The target is a PhoU domain-containing protein from Paraburkholderia.

Target sequence: MLLRMLHGSVTGSFHRAQALLVSGRPQTAAQLIADKQALRRLERSARERHLERLRDGQPDSMASSSLHLDVLRDLLRIQSHICALAYPLLERDKADEAAAQA

Starting minibinder: SDEEEKEKIMLFLLEAAKEIVRKNGGNGEVDLDKIEEILEKYKNDDEATEEAKEILEKILEIFRKAKKKASKIAAYIAVELMLVAEILELFQ

The predicted pose of the binder on its target:
């Protein structure tokens, strides 16, 4: 359950990153930053749950779960990088929006 | 199995996405020619499955058009988003 929730949340965050690139809306940027924080917490919870299952002796699909958790962690690192690169684009859009309103 | 093949493709595409980050995005300097070179390298890699090659070819076509029309940062973000979207689709 937590792995599926994490996958869904990561997917949603990347869809919002794509929307930000297309639209440039400041609300999308704020949501993307909030997503980053929530995703970090969810990833930690999913990994903690996985470790609990290992400690309780339930090693069945453990290698596959570890692989998927590691992939999602790496995608979160890529998302973080994209957010950092997107920030200057948002500053330009704010300036353009302010100019249009004037 | 189908799941093992999907995992292989997923990890392969992930390595491409990570190499692009390491070689282009770390210091805010974006080299679109280097990104294209990396995509070509992975597409032509002997370990690439036919599905991975097809995915990378589609991404290369879109990226080449973006190189001509978008800012360097927007083109970089677009290629990473396309790779990540493919990885997430394989995750199912």
């Amino acid at each position: 359950m937590l792995l599926r929730m994490l996958h869904g949340s990561v997917t949603g965050s990347f869809h919002r990153a794509q929307a930000l690139l297309v639209s440039g809306r400041p609300q999308t940027a704020a949501q993307l930053i909030a997503d980053k924080q929530a995703l970090r917490r969810l990833e930690r919870s999913a990994r903690e749950r996985h470790l609990e299952r290992l400690r309780d002796g339930q090693p069945d699909s453990m290698a596959s779960s570890s692989l998927h958790l590691d992939v999602l962690r790496d995608l979160l690192r890529i998302q973080s990088h994209i957010c950092a690169l997107a920030y200057p684009l948002l500053e330009r859009d704010k300036a353009d929006e302010a100019a249009a309103q004037a | 199995s189908d799941e093992e093949e999907k995992e292989k493709i997923m990890l392969f595409l992930l390595e491409a996405a990570k190499e692009i980050v390491r070689k282009n995005g770390g210091n805010g300097e974006v080299d679109l020619d280097k990104i294209e070179e990396i995509l070509e390298k992975y597409k032509n890699d002997d370990e690439a499955t036919e599905e991975a090659k097809e995915i990378l070819e589609k991404i290369l076509e879109i990226f080449r058009k973006a190189k001509k029309k978008a800012s360097k940062i927007a083109a970089y973000i677009a290629v990473e988003l396309m790779l990540v979207a493919e990885i997430l689709e394989l995750f199912q």

All structures and binding effects here are computed predictions, not measurements.

## Mutant 1: Glu80Ser, Val84Leu

Q: Are the binder substitutions Glu80Ser and Val84Leu likely to hurt the interaction?

A: Yes, they are predicted to hurt it badly. In the binder's fourth helix, Ser80 still meets target Ile82. Leu84 keeps target Leu75 but trades target Phe14 for Ile78 and Gln79, while binder Leu81 loses target Phe14 and Gln18. The larger leucine may disturb how the helix sits. The starting design remains the current lead.

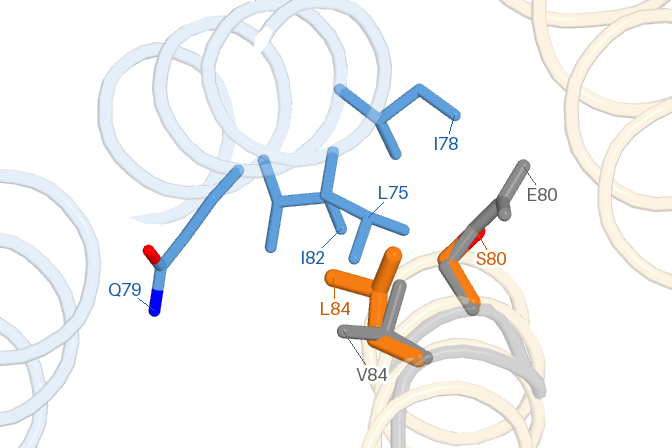
Val84Leu and Glu80Ser near target Leu75, Ile78, Gln79 and Ile82 (blue), with the old side chains (gray) overlaid on the pose of the new (orange). In every panel, a dashed line is a polar contact in that particular model; only those that persist from model to model count as bonds in the text.

## Mutant 2: Leu81Val, Val84Met

Q: Is the effect of Leu81Val with Val84Met on affinity positive, negative, or null?

A: Negative, by prediction. Binder Leu81 rests against target Phe14, Ala17 and Gln18, a patch the shorter valine only grazes. Met84, like Leu84, leaves target Phe14 for Ile78 and Gln79. Lost hydrophobic cover or added bulk could be responsible.

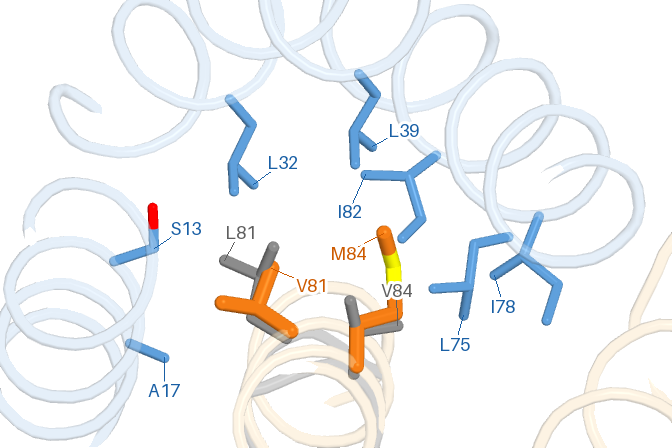
Leu81Val and Val84Met near target Ala17, Leu75, Ile78 and Ile82, with the old binder overlaid on the new pose.

## Mutant 3: Ala17Phe, Phe91Tyr

Q: Is Ala17Phe with Phe91Tyr deleterious to binding?

A: Yes, it is predicted to be severely deleterious, and no reliable complex emerges. In the current lead, first-helix Ala17 just brushes target Ile78, and fourth-helix Phe91 nestles among target His7, His68, Val71 and Leu72. A ring at 17 may not fit, or the tyrosine hydroxyl may be costly to bury.

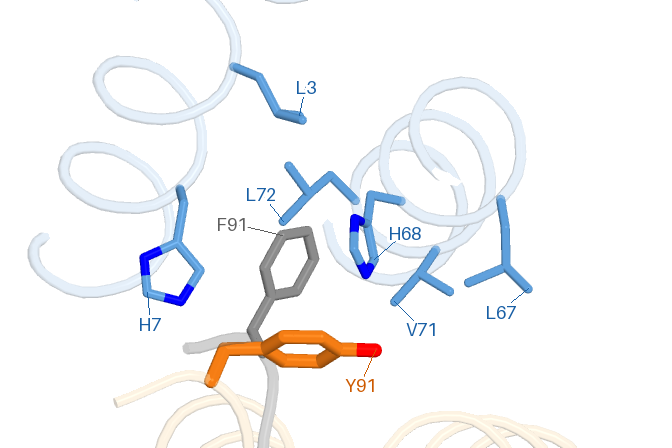
Phe91Tyr overlaid on the earlier pose, near target His7, His68, Val71 and Leu72.

## Mutant 4: Leu81Met, Ile87His

Q: With Leu81Met and Ile87His, does the binder become less sticky?

A: Yes, far less sticky in the prediction, which cannot place it with confidence. Methionine keeps position 81 hydrophobic, but histidine puts a polar ring where fourth-helix Ile87 leans on target Leu75. That looks the poorer chemical match, though either substitution could contribute.

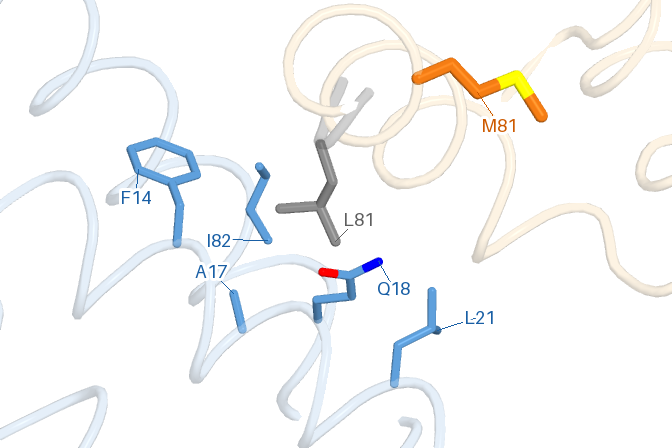
Leu81Met overlaid on the earlier pose, near target Phe14, Ala17 and Gln18.

## Mutant 5: Ala78Glu, Val84Ala

Q: Could you tell me whether Ala78Glu and Val84Ala are likely to hurt the interaction?

A: No, they are predicted to help, and this mutant becomes the current lead. Fourth-helix Glu78 only skims target Leu21, as alanine did. Ala84 keeps target Phe14 and releases target Leu75. Binder Leu81 gains target Leu21, although contacts with target Ala86 and Leu89 lapse. A smaller residue at 84 may let the helix settle more comfortably.

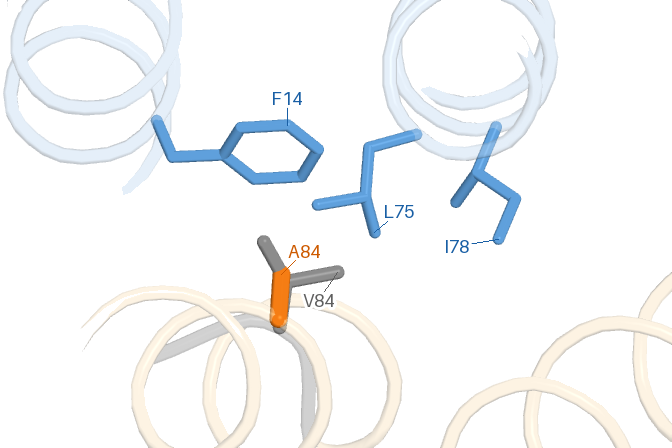
Val84Ala beside target Phe14, Leu75 and Ile78.

## Mutant 6: Glu7Trp, Leu81Arg

Q: Do Glu7Trp and Leu81Arg have a positive, negative, or null effect on affinity?

A: The computed effect is strongly negative. In the first helix, Trp7 lies against target Ser64, Leu67 and His68 but lacks Glu7's hydrogen bond to that serine. Arg81 hydrogen-bonds to target Gln18 while abandoning target Phe14, Ala17 and Leu21. The new polar bond probably cannot repay these losses.

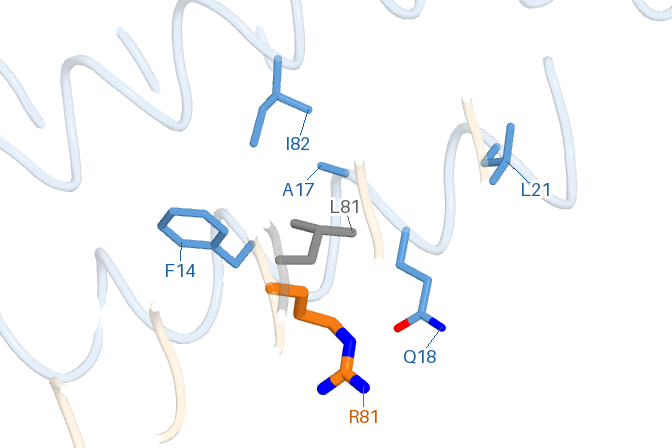
Leu81Arg beside target Phe14, Ala17, Gln18 and Leu21.

## Mutant 7: Glu7Thr, Ile77Val

Q: Are Glu7Thr and Ile77Val deleterious to binding?

A: Yes, predicted binding falls sharply. Thr7 loses the hydrogen bond to target Ser64 and hardly reaches target Leu67. Fourth-helix Ile77 spans target Leu21, Ile82 and Leu85, of which valine keeps only Ile82. Both replacements may be too short to fill their places.

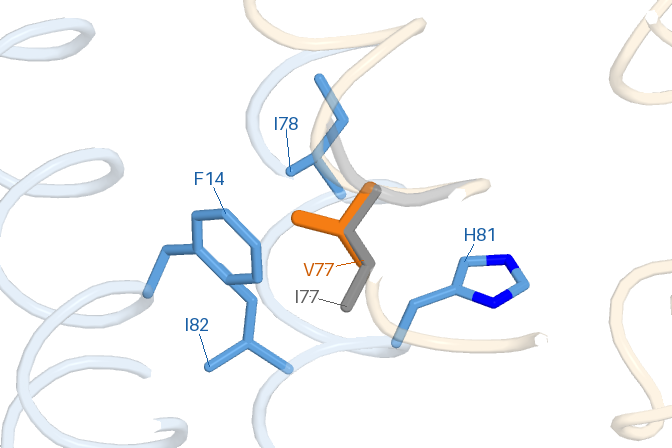
Ile77Val near target Ile78, His81 and Ile82, with the old binder overlaid on the new pose.

## Mutant 8: Ile73Asn, Phe91Met

Q: Do Ile73Asn and Phe91Met make the binder less sticky?

A: No, it is predicted to become stickier, and both substitutions join the current lead. Fourth-helix position 73 moves from target Leu85 to Leu89. Met91 keeps the ring's partners, target His7, His68, Val71 and Leu72, and its flexible chain may fit them more easily. Binder Ile77 also gains target Ala86, and binder Gln92 reaches target His7.

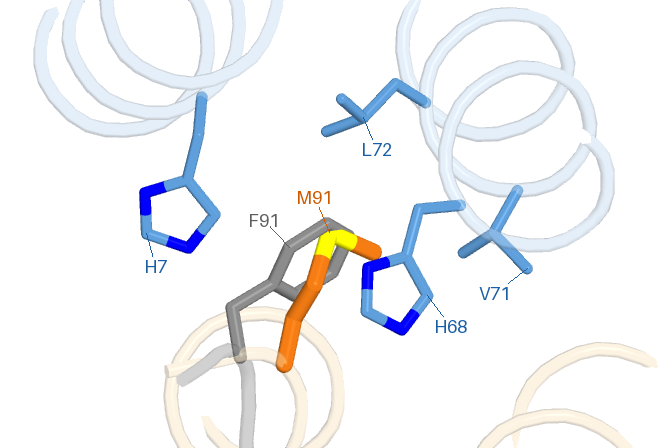
Phe91Met among target His7, His68, Val71 and Leu72.

## Mutant 9: Leu11Arg, Leu81Asp

Q: Is pairing Leu11Arg with Leu81Asp likely to hurt the interaction?

A: Yes, the expected damage is large, and the binder's placement becomes uncertain. In the current lead, first-helix Leu11 touches target Leu67, and Leu81 covers target Phe14, Ala17 and Gln18. Both substitutions bring charge to mostly nonpolar surfaces, where shedding water is probably expensive.

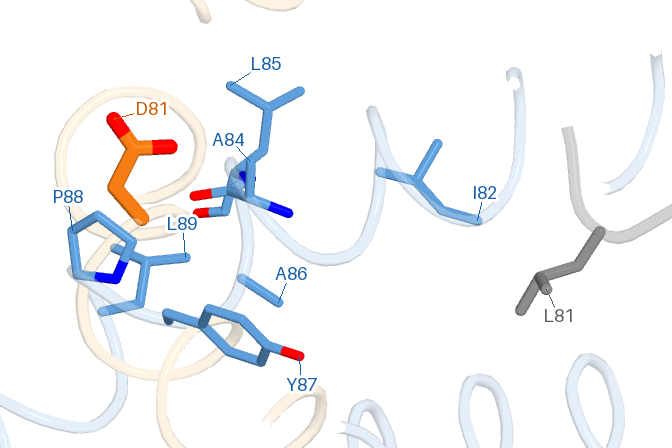
Leu81Asp overlaid on the earlier pose, with target Ile82, Leu85, Ala86 and Leu89.

## Mutant 10: Leu14Ala, Asn73Ser

Q: Is the effect of Leu14Ala with Asn73Ser positive, negative, or null?

A: Very negative for predicted affinity, with no trustworthy bound structure. In the current lead, first-helix Leu14 sits against target Val71 and Asp74, and Asn73 against target Leu89. Alanine may leave a hollow at 14, though the serine's role cannot be separated out.

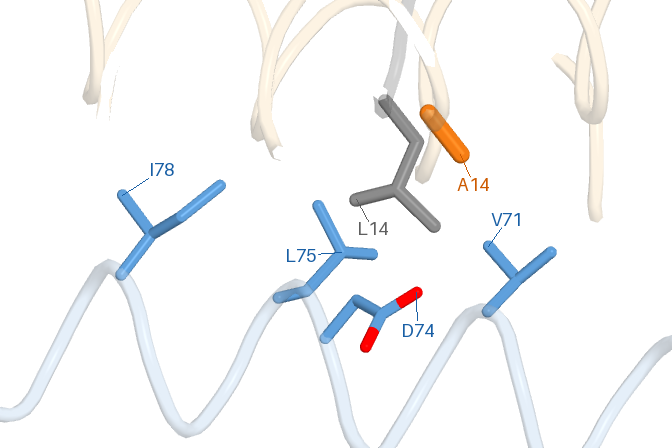
Leu14Ala beside target Val71, Asp74, Leu75 and Ile78.

## Mutant 11: Leu81Ala, Ala85Leu

Q: Is Leu81Ala with Ala85Leu deleterious to binding?

A: No, the pair is predicted to be advantageous and enters the current lead. Ala81 retains only a light touch on leucine's old patch. One helical turn along, binder position 85, previously without a steady partner, now covers target Thr11, Phe14, His15 and Gln18. Binder Glu78 also settles against target Leu21, and binder Asn73 and Ile77 gain target Leu85. In effect the leucine moves, perhaps to a better angle on the same aromatic ring.

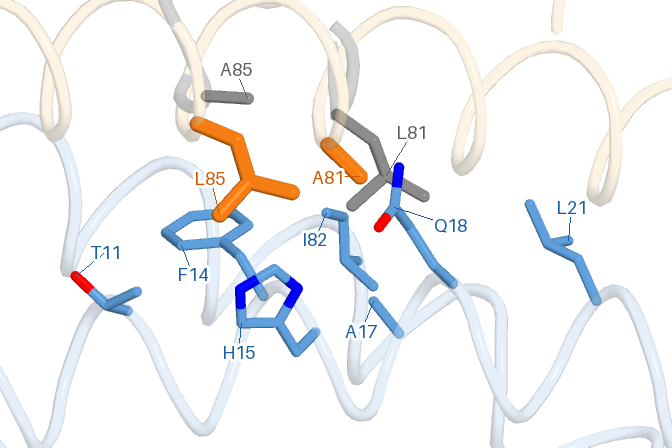
Leu81Ala and Ala85Leu beside target Thr11, Phe14, His15, Ala17 and Gln18.

## Mutant 12: Leu14Val, Ala84Val

Q: With Leu14Val and Ala84Val, does the binder become less sticky?

A: Yes, it is modelled as much less sticky, with no dependable pose. Val14 shortens the side chain that meets target Val71 and Asp74, while Val84 restores bulk beside target Phe14. A gap, crowding, or valine's weaker preference for helices could each play a part.

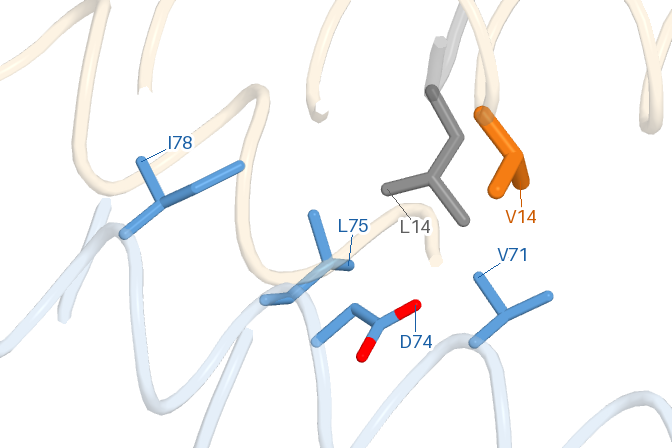
Leu14Val overlaid on the earlier pose, near target Val71, Asp74 and Leu75.

## Mutant 13: Glu80Leu, Met91His

Q: Would Glu80Leu and Met91His be likely to hurt the interaction?

A: Yes, the predicted loss is severe. Binder Glu80 lies along target Ile78 and Ile82, and Met91 fills the site around target Val71 and Leu72. Neither replacement holds a steady contact, the binder shifts, and its Glu7 loses the hydrogen bond to target Ser64. Histidine, like tyrosine, may be too polar for position 91.

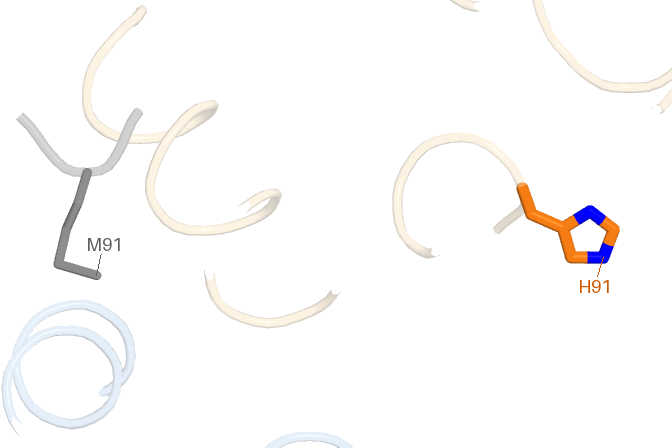
Met91His with the old binder overlaid on the new pose and no target residue near enough to draw.

## Mutant 14: Glu7Asp, Val21Ile

Q: Is the effect of Glu7Asp with Val21Ile on affinity positive, negative, or null?

A: About null, as computed, so the current lead stays. Asp7 keeps target Leu67 and hydrogen-bonds to target His68 in place of Ser64. Further along the first helix, Ile21 keeps target His81 and adds target Ile78. Both substitutions preserve side-chain character, which may explain the tolerance.

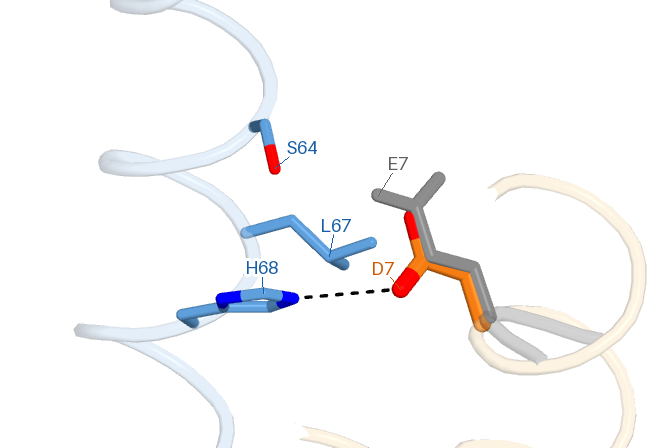
Glu7Asp beside target Ser64, Leu67 and His68.

## Mutant 15: Asn73Gln, Ala81Val

Q: Are Asn73Gln and Ala81Val deleterious to binding?

A: No, they are predicted to be roughly neutral, and are not carried forward. Gln73 still touches target Leu85 but lacks asparagine's hydrogen bond to its backbone. Val81 meets target Ala17 and Gln18 more fully, while binder Met10, Leu11 and Glu80 lose some packing. Gains and losses may cancel.

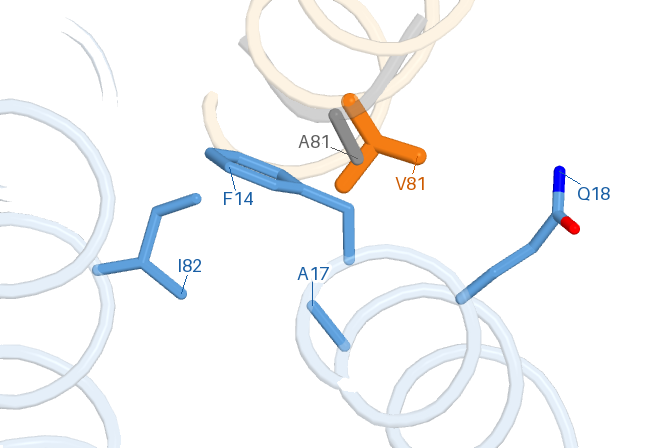
Ala81Val beside target Phe14, Ala17, Gln18 and Ile82.

## Mutant 16: Glu7Phe, Glu80Trp

Q: Does the binder become less sticky with Glu7Phe and Glu80Trp?

A: Yes, far less by prediction, and no convincing complex forms. Phenylalanine cannot reproduce Glu7's hydrogen bond to target Ser64, and tryptophan may be too bulky where Glu80 runs past target Ile78 and Ile82.

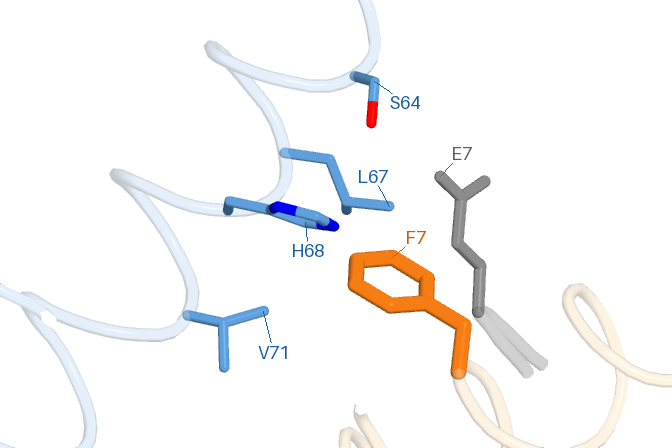
Glu7Phe overlaid on the earlier pose, near target Ser64, Leu67 and His68.

## Mutant 17: Glu80Pro, Leu88Phe

Q: Are Glu80Pro and Leu88Phe likely to hurt the interaction?

A: Yes, they are expected to hurt it greatly. Pro80 only grazes target Phe14 and Ile78 and may distort the fourth helix. Phe88 keeps target His7, Val10 and Leu75 and adds target Leu72, but loses target Thr11 and leucine's backbone hydrogen bond to target His7. Binder Asn73 and Tyr76 also leave target Leu85, suggesting the disturbance spreads.

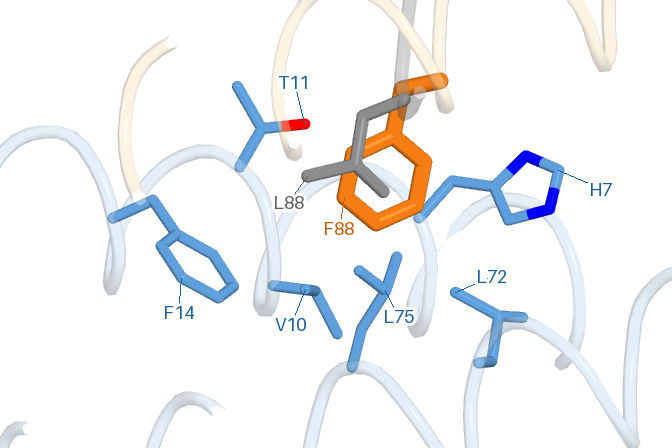
Leu88Phe among target His7, Val10, Thr11, Leu72 and Leu75.

## Mutant 18: Leu14Ala, Lys65Glu

Q: Is Leu14Ala with Lys65Glu positive, negative, or null for affinity?

A: Strongly negative in the prediction, which leaves the pose unresolved. Lys65, in the binder's third helix, has no lasting target contact. Suspicion therefore falls on removing binder Leu14 from target Val71 and Asp74, although the charge reversal could act indirectly.

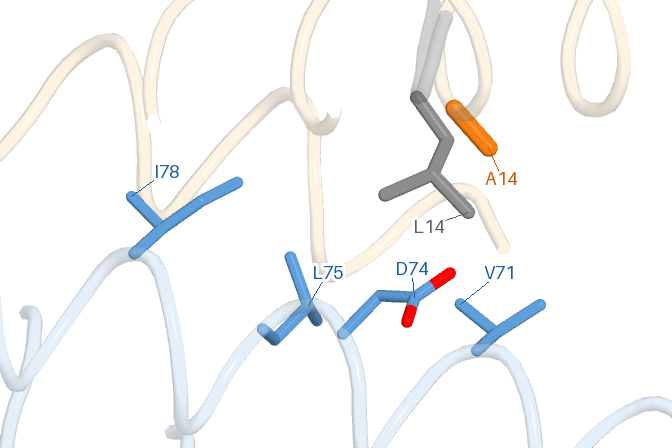
Leu14Ala overlaid on the earlier pose, near target Val71, Asp74 and Ile78.

## Mutant 19: Ile77Phe, Ile87Leu

Q: Is Ile77Phe with Ile87Leu deleterious to binding?

A: Yes, modelled binding is much weaker. Phe77 keeps target Ile82 and Leu85 but loses target Ala17 and Leu21, and Leu87 scarcely reaches target Leu75. Both replacements are hydrophobic, so shape appears to matter here too.

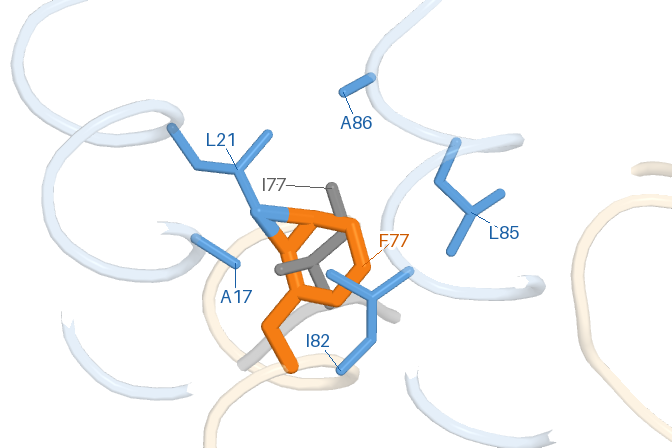
Ile77Phe beside target Ala17, Leu21, Ile82 and Leu85.

## What this target wants

The best design is mutant 11, predicted to bind far better than the start, with a confidently modelled interface. It carries Ile73Asn, Ala78Glu, Leu81Ala, Val84Ala, Ala85Leu and Phe91Met.

Final sequence: SDEEEKEKIMLFLLEAAKEIVRKNGGNGEVDLDKIEEILEKYKNDDEATEEAKEILEKILEIFRKAKKKASKNAAYIEVEAMLALEILELMQ

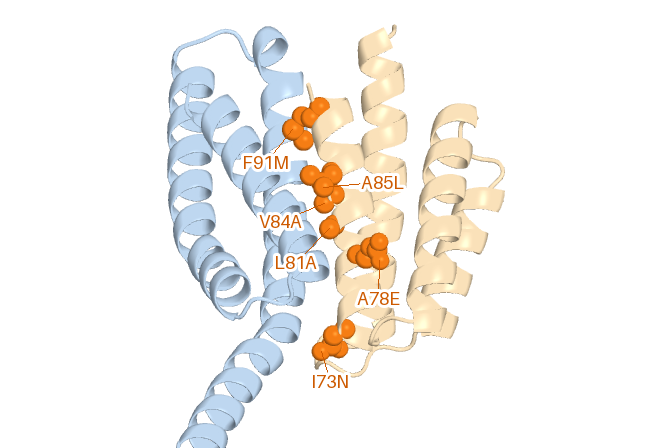
The final complex, with the target pale blue, the binder pale orange and the side chains that differ from the start as orange spheres.

The predictions favor a closely fitted, mostly hydrophobic face built from the binder's first and fourth helices. Because substitutions come in pairs, each positional preference is an inference.

On the fourth helix, they favor small residues at 81 and 84 beside a leucine at 85 that covers target Phe14. Binder Ile77 bridges target Leu21 and Ile82, Ile87 and Leu88 share target Leu75, and Met91 fills the site by target Val71 and Leu72. Binder Glu80 is worth keeping despite its nonpolar neighbors, since every mutant replacing it fares far worse. Position 73 accepts asparagine or glutamine.

On the first helix, they favor leucine at 14 and an acidic hydrogen-bonding residue at 7. Binder Met10, Leu11 and Val21 add nonpolar packing, and Lys18 forms a salt bridge with target Asp74.

The predictions argue against shrinking binder Leu14, placing charge at 81, adding bulk at 84, putting polar rings at 87 or 91, and introducing aromatic side chains at 7, 17, 77, 80 or 88.